# Interface mutations in a nanobody against a Bacteroidales helix-turn-helix protein

The target was a helix-turn-helix domain protein from Bacteroidales.

Target sequence: MYTEEQYRYALARVEALLPRMEDETMSAPEEQELAIMSDVVASYEEEHYPLESLTLGELISYALKEQGKSQAELARELGISPSRVSDFVNDKSEPSLSLAGRICQALGLSAELVLGCATPTYA

Starting nanobody, numbered sequentially: EVQLVESGGGLVQPGRSLTLSCAASGFTFIEAGMGWYRQAPGKQRELVAAIYGDGAIPADSVKGRFTISRDNAKNSIYLQMNSLRPEDTALYYCAATETEYDPYTYWGQGTQVTVSS

Co-folded model of the target and the binder:
Amino acid sequence: MYTEEQYRYALARVEALLPRMEDETMSAPEEQELAIMSDVVASYEEEHYPLESLTLGELISYALKEQGKSQAELARELGISPSRVSDFVNDKSEPSLSLAGRICQALGLSAELVLGCATPTYA
Amino acid sequence: EVQLVESGGGLVQPGRSLTLSCAASGFTFIEAGMGWYRQAPGKQRELVAAIYGDGAIPADSVKGRFTISRDNAKNSIYLQMNSLRPEDTALYYCAATETEYDPYTYWGQGTQVTVSS
Repeated sequence: MYTEEQYRYALARVEALLPRMEDETMSAPEEQELAIMSDVVASYEEEHYPLESLTLGELISYALKEQGKSQAELARELGISPSRVSDFVNDKSEPSLSLAGRICQALGLSAELVLGCATPTYA
Repeated sequence: EVQLVESGGGLVQPGRSLTLSCAASGFTFIEAGMGWYRQAPGKQRELVAAIYGDGAIPADSVKGRFTISRDNAKNSIYLQMNSLRPEDTALYYCAATETEYDPYTYWGQGTQVTVSS
């Protein structure tokens, strides 16, 4: 429900206040502003960029669910083991660029969307 | 020197309306982020509404009742407060950052709003 102008302002405020949160110099009103502006940013991004907040594994899982396709079916289409597909879906590894392209083709996903996915934290 | 001067506070009955004004000087007004905060006794100062350009962000607690506005010709912002409730009783502060990226907020001295039967 926020406009792009509200979003850009909220984002600027978050960026301005974050260093003070990190060095613990924020006042209570500034903490409250940060919380409110962070909610504006999150709400706008959820509304306008929902898939860009997903990791590649989450995007693959979403696409499989939308198409009613199993991981095993995807594995057969890609010519790889189901355990490799499971690793991608669970963000345990990344596919090569070539394999990512084949995943795009198999699931009908744009390369732009796949390349824009959030980077998971690998443990 | 940054100056923020609030006016328009007072004693009002529940359900009534009040308009606060804040005259600003000492910075480039059109570049500033501005807003209203309030502090009730024994509570932390909380954001009521912020404005930058034409983008107004009211806090959820006052959404639909309070409207922040901006008049660049007068270097002023306003807070229209409708359907006032006793819990709106607070000292209301005008606030400014010289740009949207300025981490430090300038404060006015505040204007008291008291909502009581």

All structures and binding effects described here were predicted by computation, and none was measured.

## 1. Tyr104 to Asp

The Tyr104 to Asp variant of the binder gained predicted affinity and became the baseline. In the CDR3 loop, the tyrosine had rested against target Arg20, whereas the aspartate formed a salt bridge with it. This pairing of opposite charges probably explained the gain. In the binder's framework, Leu47 also gained contact with target Glu33 and lost a backbone hydrogen bond to target Gln32.

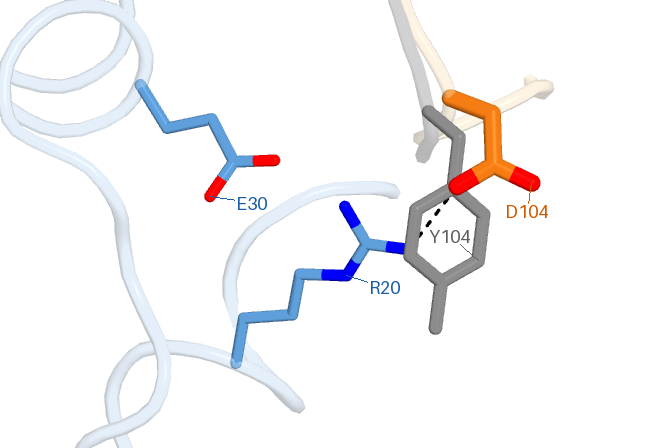
Tyr104 to Asp, with the old side chain gray, the new one orange, and target Arg20 and Glu30 blue. Throughout, dashed lines are the polar contacts of just the one model drawn; some don't hold up in repeat predictions, and the text doesn't count them.

## 2. Ile57 to Asn and Thr97 to Asp

The design with Ile57 to Asn and Thr97 to Asp looked like a far worse binder than the baseline in the prediction. Ile57 in CDR2 had nestled against target Gln6, Met37 and Val40, while Thr97 in CDR3 only grazed target Arg13. No reliable complex emerged. Polar asparagine may have suited the largely hydrophobic patch poorly, but neither mutation was tested alone.

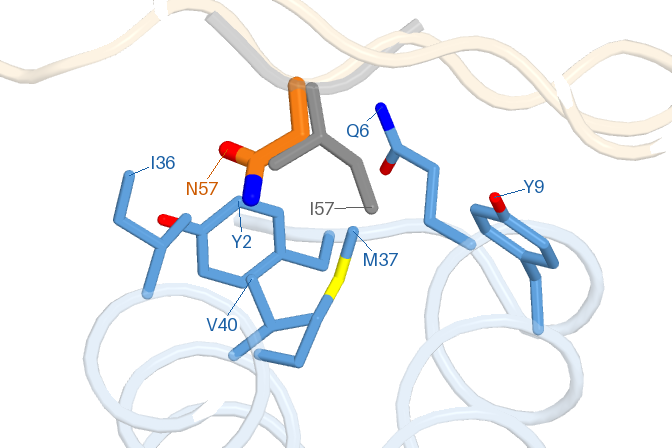
Ile57 to Asn, overlaid on the baseline pose, near target Gln6, Met37 and Val40.

## 3. Met34 to Gly and Pro103 to Val

For Met34 to Gly with Pro103 to Val, computed binding was much lower. Met34 in CDR1 had made only marginal contact with target Tyr9, and Pro103 in CDR3 had lain against target Arg20. The variant could not be placed with confidence. Adding a glycine and removing a proline both free the backbone, which may have loosened the loops.

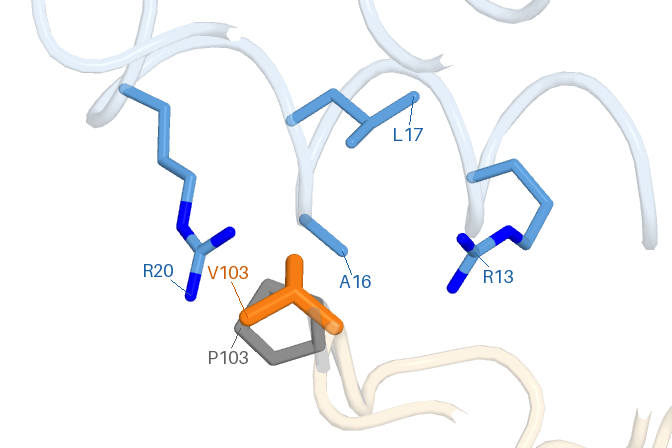
Pro103 to Val beside target Arg13, Ala16, Leu17 and Arg20.

## 4. Asp102 to Thr and Pro103 to Leu

Changing Asp102 to Thr and Pro103 to Leu was predicted to leave a much weaker binder. These CDR3 neighbours had supplied a backbone hydrogen bond to target Arg13 and packing against target Arg20, respectively. The mutations may have disturbed the loop's fit along that helix, although the new binding geometry was too uncertain to show it.

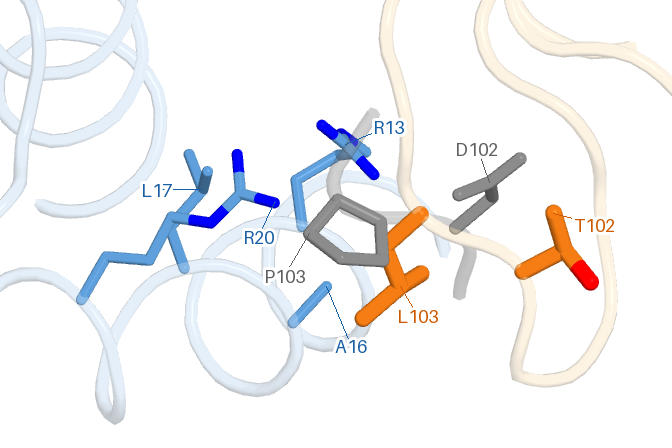
Asp102 to Thr and Pro103 to Leu, overlaid on the baseline pose, near target Arg13 and Arg20.

## 5. Gly33 to Leu and Thr97 to Arg

The variant with Gly33 to Leu and Thr97 to Arg lost much of its predicted affinity. Gly33 in CDR1 had just reached target Tyr9, and binder Thr97 had brushed target Arg13. No dependable arrangement was found. Crowding by leucine and repulsion between the arginines were both plausible causes.

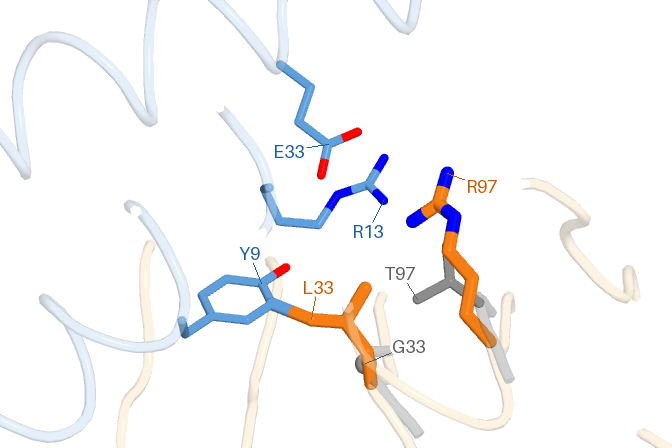
Gly33 to Leu and Thr97 to Arg with target Tyr9, Arg13 and Glu33.

## 6. Ala59 to Lys and Asp102 to Gln

With Ala59 to Lys and Asp102 to Gln, the modelled binder looked far worse than the baseline. Ala59 in CDR2 had skimmed target Ile36, and binder Asp102 had made a backbone hydrogen bond to target Arg13. The new contacts could not be established. A charge beside hydrophobic Ile36, or the loss of one near Arg13, may have been costly.

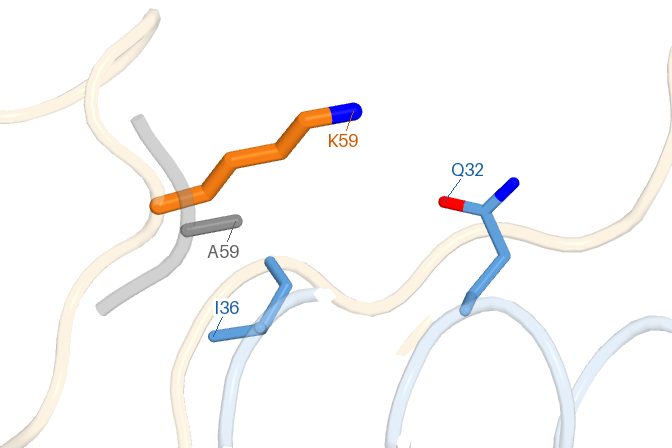
Ala59 to Lys near target Gln32 and Ile36.

## 7. Gly53 to Leu

For Gly53 to Leu, predicted binding was about steady, and the mutation was not kept. The CDR2 glycine had scarcely met target Glu5, whereas leucine packed against it. A hydrophobic side chain probably had little to gain from this charged partner, so added contact brought no clear benefit.

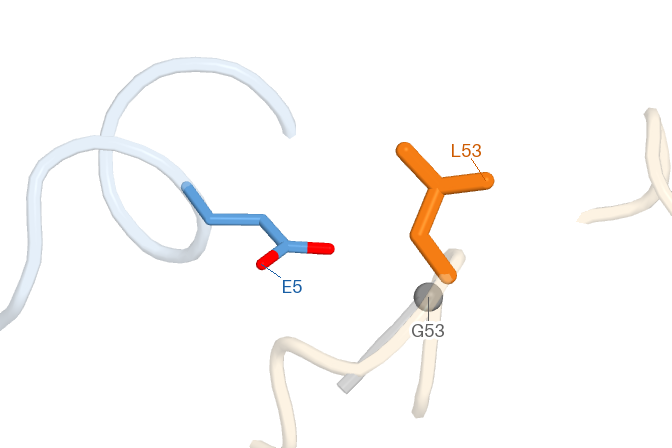
Gly53 to Leu beside target Glu5.

## 8. Tyr52 to Gly and Ile57 to Val

Mutating Tyr52 to Gly and Ile57 to Val was expected to leave a far weaker binder. In CDR2, Tyr52 had leaned on target Tyr9, and Ile57 on target Gln6, Met37 and Val40. The prediction settled on no clear complex. Removing a ring and shortening the isoleucine both reduced the surface available for packing, which probably contributed.

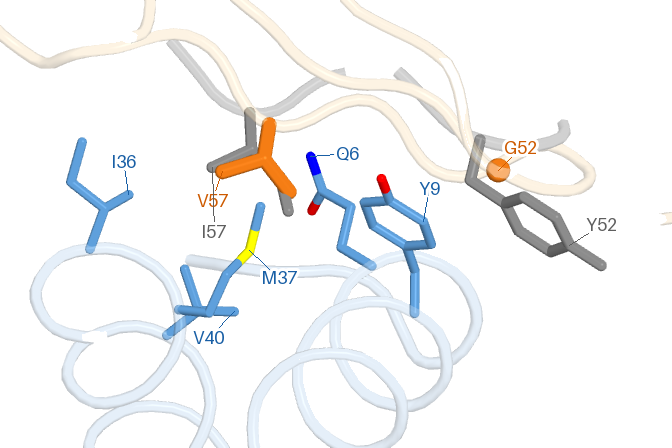
Tyr52 to Gly and Ile57 to Val with target Gln6, Tyr9, Met37 and Val40.

## 9. Tyr52 to Ile and Gly55 to Arg

The variant with Tyr52 to Ile and Gly55 to Arg suffered a large loss of computed affinity. It replaced the ring that had met target Tyr9 with a branched side chain, and put a long one where a CDR2 glycine had grazed target Glu5 and Gln6. Poor fit may have outweighed any attraction between arginine and Glu5, but the binder's placement was unreliable.

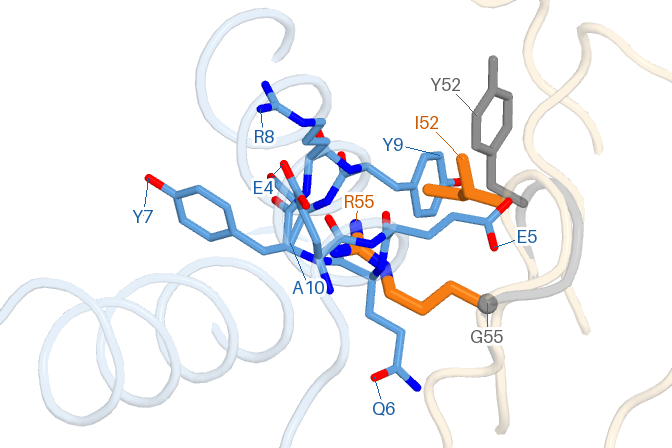
Tyr52 to Ile and Gly55 to Arg, overlaid on the baseline pose, near target Glu5, Gln6 and Tyr9.

## 10. Gly33 to Phe and Pro103 to Tyr

The design with Gly33 to Phe and Pro103 to Tyr looked like a much poorer binder than the baseline when modelled. Binder Gly33 had lightly touched target Tyr9, and binder Pro103 had sat against target Arg20. Both sites received bulky rings, and without a trustworthy complex the contacts could not show which was responsible.

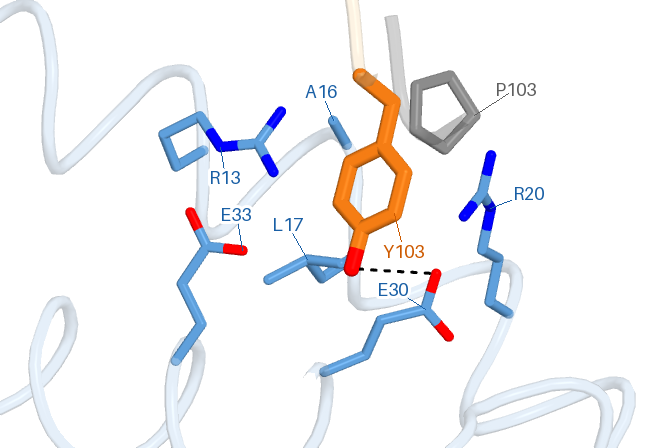
Pro103 to Tyr near target Leu17, Arg20 and Glu30.

## 11. Ile57 to Tyr and Glu100 to Trp

For Ile57 to Tyr with Glu100 to Trp, predicted binding was far lower. Binder Ile57 had fitted against target Gln6, Met37 and Val40. Glu100 in CDR3 had contacted target Tyr9 and Ala12 and made a backbone hydrogen bond to Arg13. Either aromatic replacement may have been too large, though no convincing bound structure was available to check.

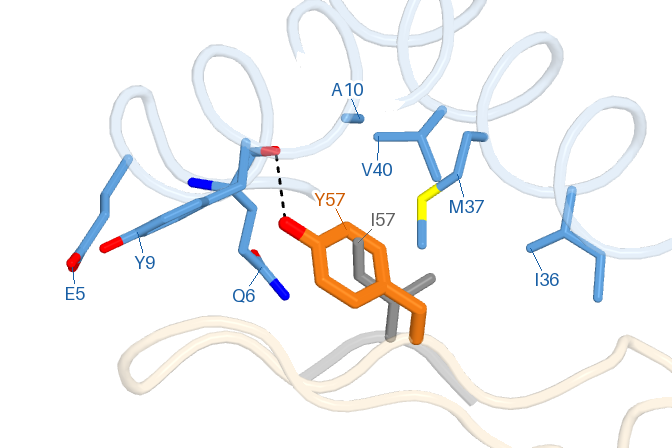
Ile57 to Tyr among target Gln6, Tyr9, Met37 and Val40.

## 12. Glu100 to His and Asp104 to Gln

Changing Glu100 to His and Asp104 to Gln left a much weaker binder in the prediction. The mutations removed negative charges from CDR3 near target Arg13 and Arg20, including the charge behind the Arg20 salt bridge. Reduced electrostatic attraction was a possible cause, but the new interface remained unresolved.

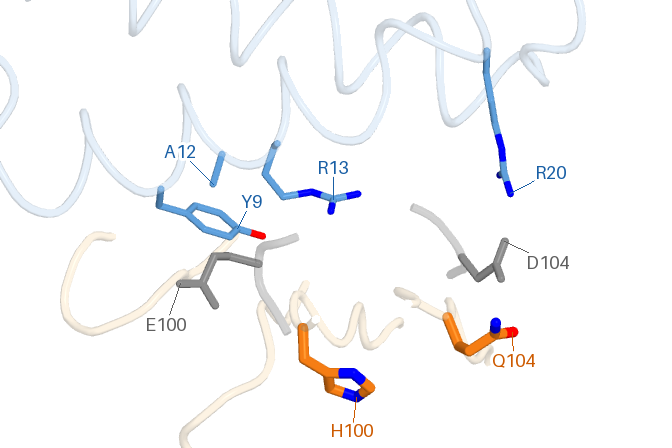
Glu100 to His and Asp104 to Gln, overlaid on the baseline pose, with target Tyr9, Ala12, Arg13 and Arg20.

## 13. Glu100 to Pro and Pro103 to Tyr

The variant with Glu100 to Pro and Pro103 to Tyr gained predicted affinity and became the baseline. Pro100 kept the packing against target Tyr9 and the backbone hydrogen bond to Arg13, but gave up Ala12. Where Pro103 had met target Arg20, Tyr103 also reached Leu17 and Glu30 and hydrogen-bonded to the latter. Binder Leu47 regained its bond to target Gln32, while binder Asp104 lost its salt bridge.

The tyrosine's wider contacts, perhaps helped by proline stiffening the loop, may have outweighed those losses, although neither mutation was isolated. Tyr103 had also appeared in design 10, suggesting that Phe33 caused that decline or that Tyr103 needed Pro100.

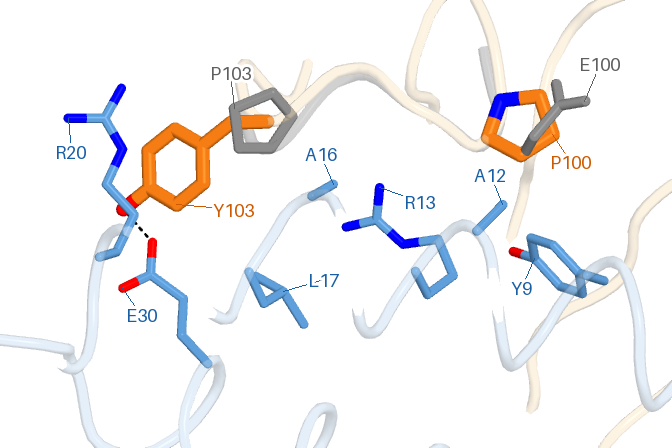
Glu100 to Pro and Pro103 to Tyr with target Tyr9, Arg13, Leu17, Arg20 and Glu30.

## 14. Gly55 to Tyr

The Gly55 to Tyr variant looked like a far worse binder than the new baseline in the model. Glycine had made glancing contact with target Glu5, Gln6 and Tyr9. Tyrosine packed against Glu5, but backbone hydrogen bonds from binder Asp54 to target Glu5 and from binder Leu47 to target Gln32 disappeared. The ring may have displaced the binder, at a cost that separating the like charges of Asp54 and Glu5 did not offset.

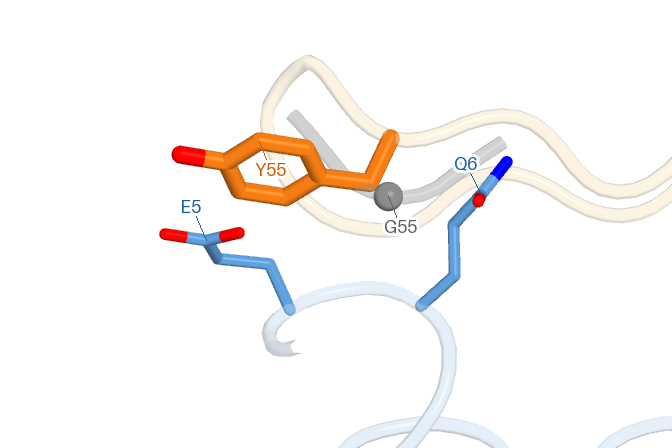
Gly55 to Tyr beside target Glu5 and Gln6.

## 15. Gly55 to Ala and Pro58 to Tyr

For Gly55 to Ala with Pro58 to Tyr, computed binding was higher, and both CDR2 mutations joined the baseline. Ala55 settled against target Glu5 and Gln6. Tyr58 just brushed target Ile36, where proline had made no consistent contact.

Binder Glu46 and Ile57 gained contacts with target Gln32 and Ala10, respectively, and binder Lys63 hydrogen-bonded to target Tyr2. Binder Asp54 lost both its backbone hydrogen bond and its unfavorable charge pairing with target Glu5. A methyl group may have fitted at position 55 where larger groups did not, but the gain could also have come from Tyr58.

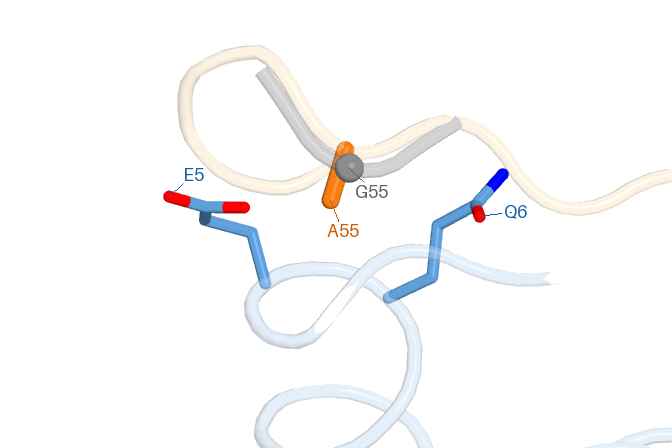
Gly55 to Ala beside target Glu5 and Gln6.

## 16. Tyr52 to Phe

Changing Tyr52 to Phe was predicted to leave a much weaker binder, and the baseline stood. Phenylalanine preserved the packing against target Tyr9, but target Gln32 lost its contact with binder Glu46 and its backbone hydrogen bond with binder Leu47. The hydroxyl may have helped orient the binder, though the local contacts did not explain so large an effect.

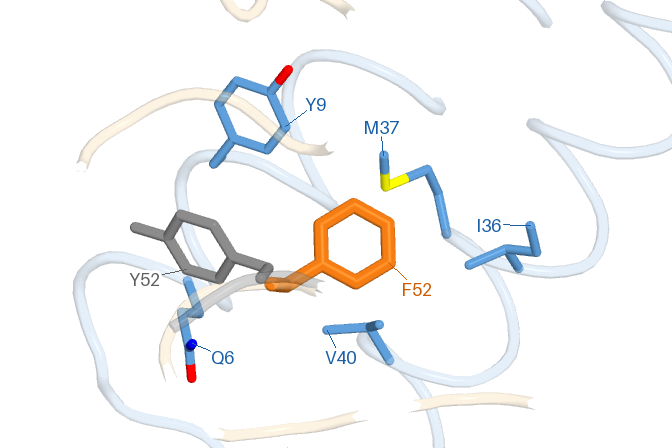
Tyr52 to Phe, with the baseline binder overlaid on the new pose, near target Gln6, Tyr9 and Ile36.

## The best design and the target's preferences

Design 15 was the best overall, carrying Gly55 to Ala, Pro58 to Tyr, Glu100 to Pro, Pro103 to Tyr and Tyr104 to Asp. It was predicted to bind far better than the starting nanobody, with moderate confidence in its interface.

Final sequence: EVQLVESGGGLVQPGRSLTLSCAASGFTFIEAGMGWYRQAPGKQRELVAAIYGDAAIYADSVKGRFTISRDNAKNSIYLQMNSLRPEDTALYYCAATETPYDYDTYWGQGTQVTVSS

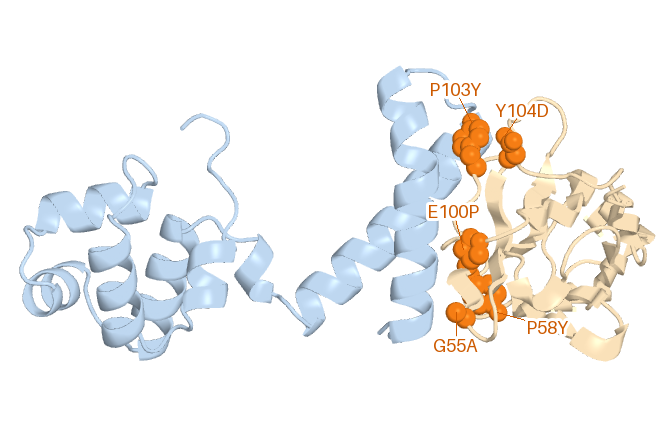
The final complex, with the target pale blue, the binder pale orange and side chains that differ from the start as orange spheres.

In CDR2, the predictions favored tyrosine at position 52 against target Tyr9, where even phenylalanine fell far short. They also favored a small residue at 55 beside target Glu5 and Gln6, and hydrophobic Ile57 against target Tyr9, Ala10, Met37 and Val40, although Ile57 was only replaced in paired mutations.

In CDR3, the favored combination was Pro100 against target Tyr9 and Tyr103 across target Leu17, Arg20 and Glu30, with backbone hydrogen bonds linking Pro100 and Asp102 to target Arg13. Aspartate was preferred to tyrosine at 104, though its salt bridge did not persist. Framework Tyr37 and residues 44 to 47, never varied, covered the target helix from Ala28 to Ile36.

The predictions argued most directly against bulk at binder position 55 and against removing the Tyr52 hydroxyl. With less certainty, because the mutations came in pairs, they also disfavored large residues at 33, charges at 97 and replacement of Asp102.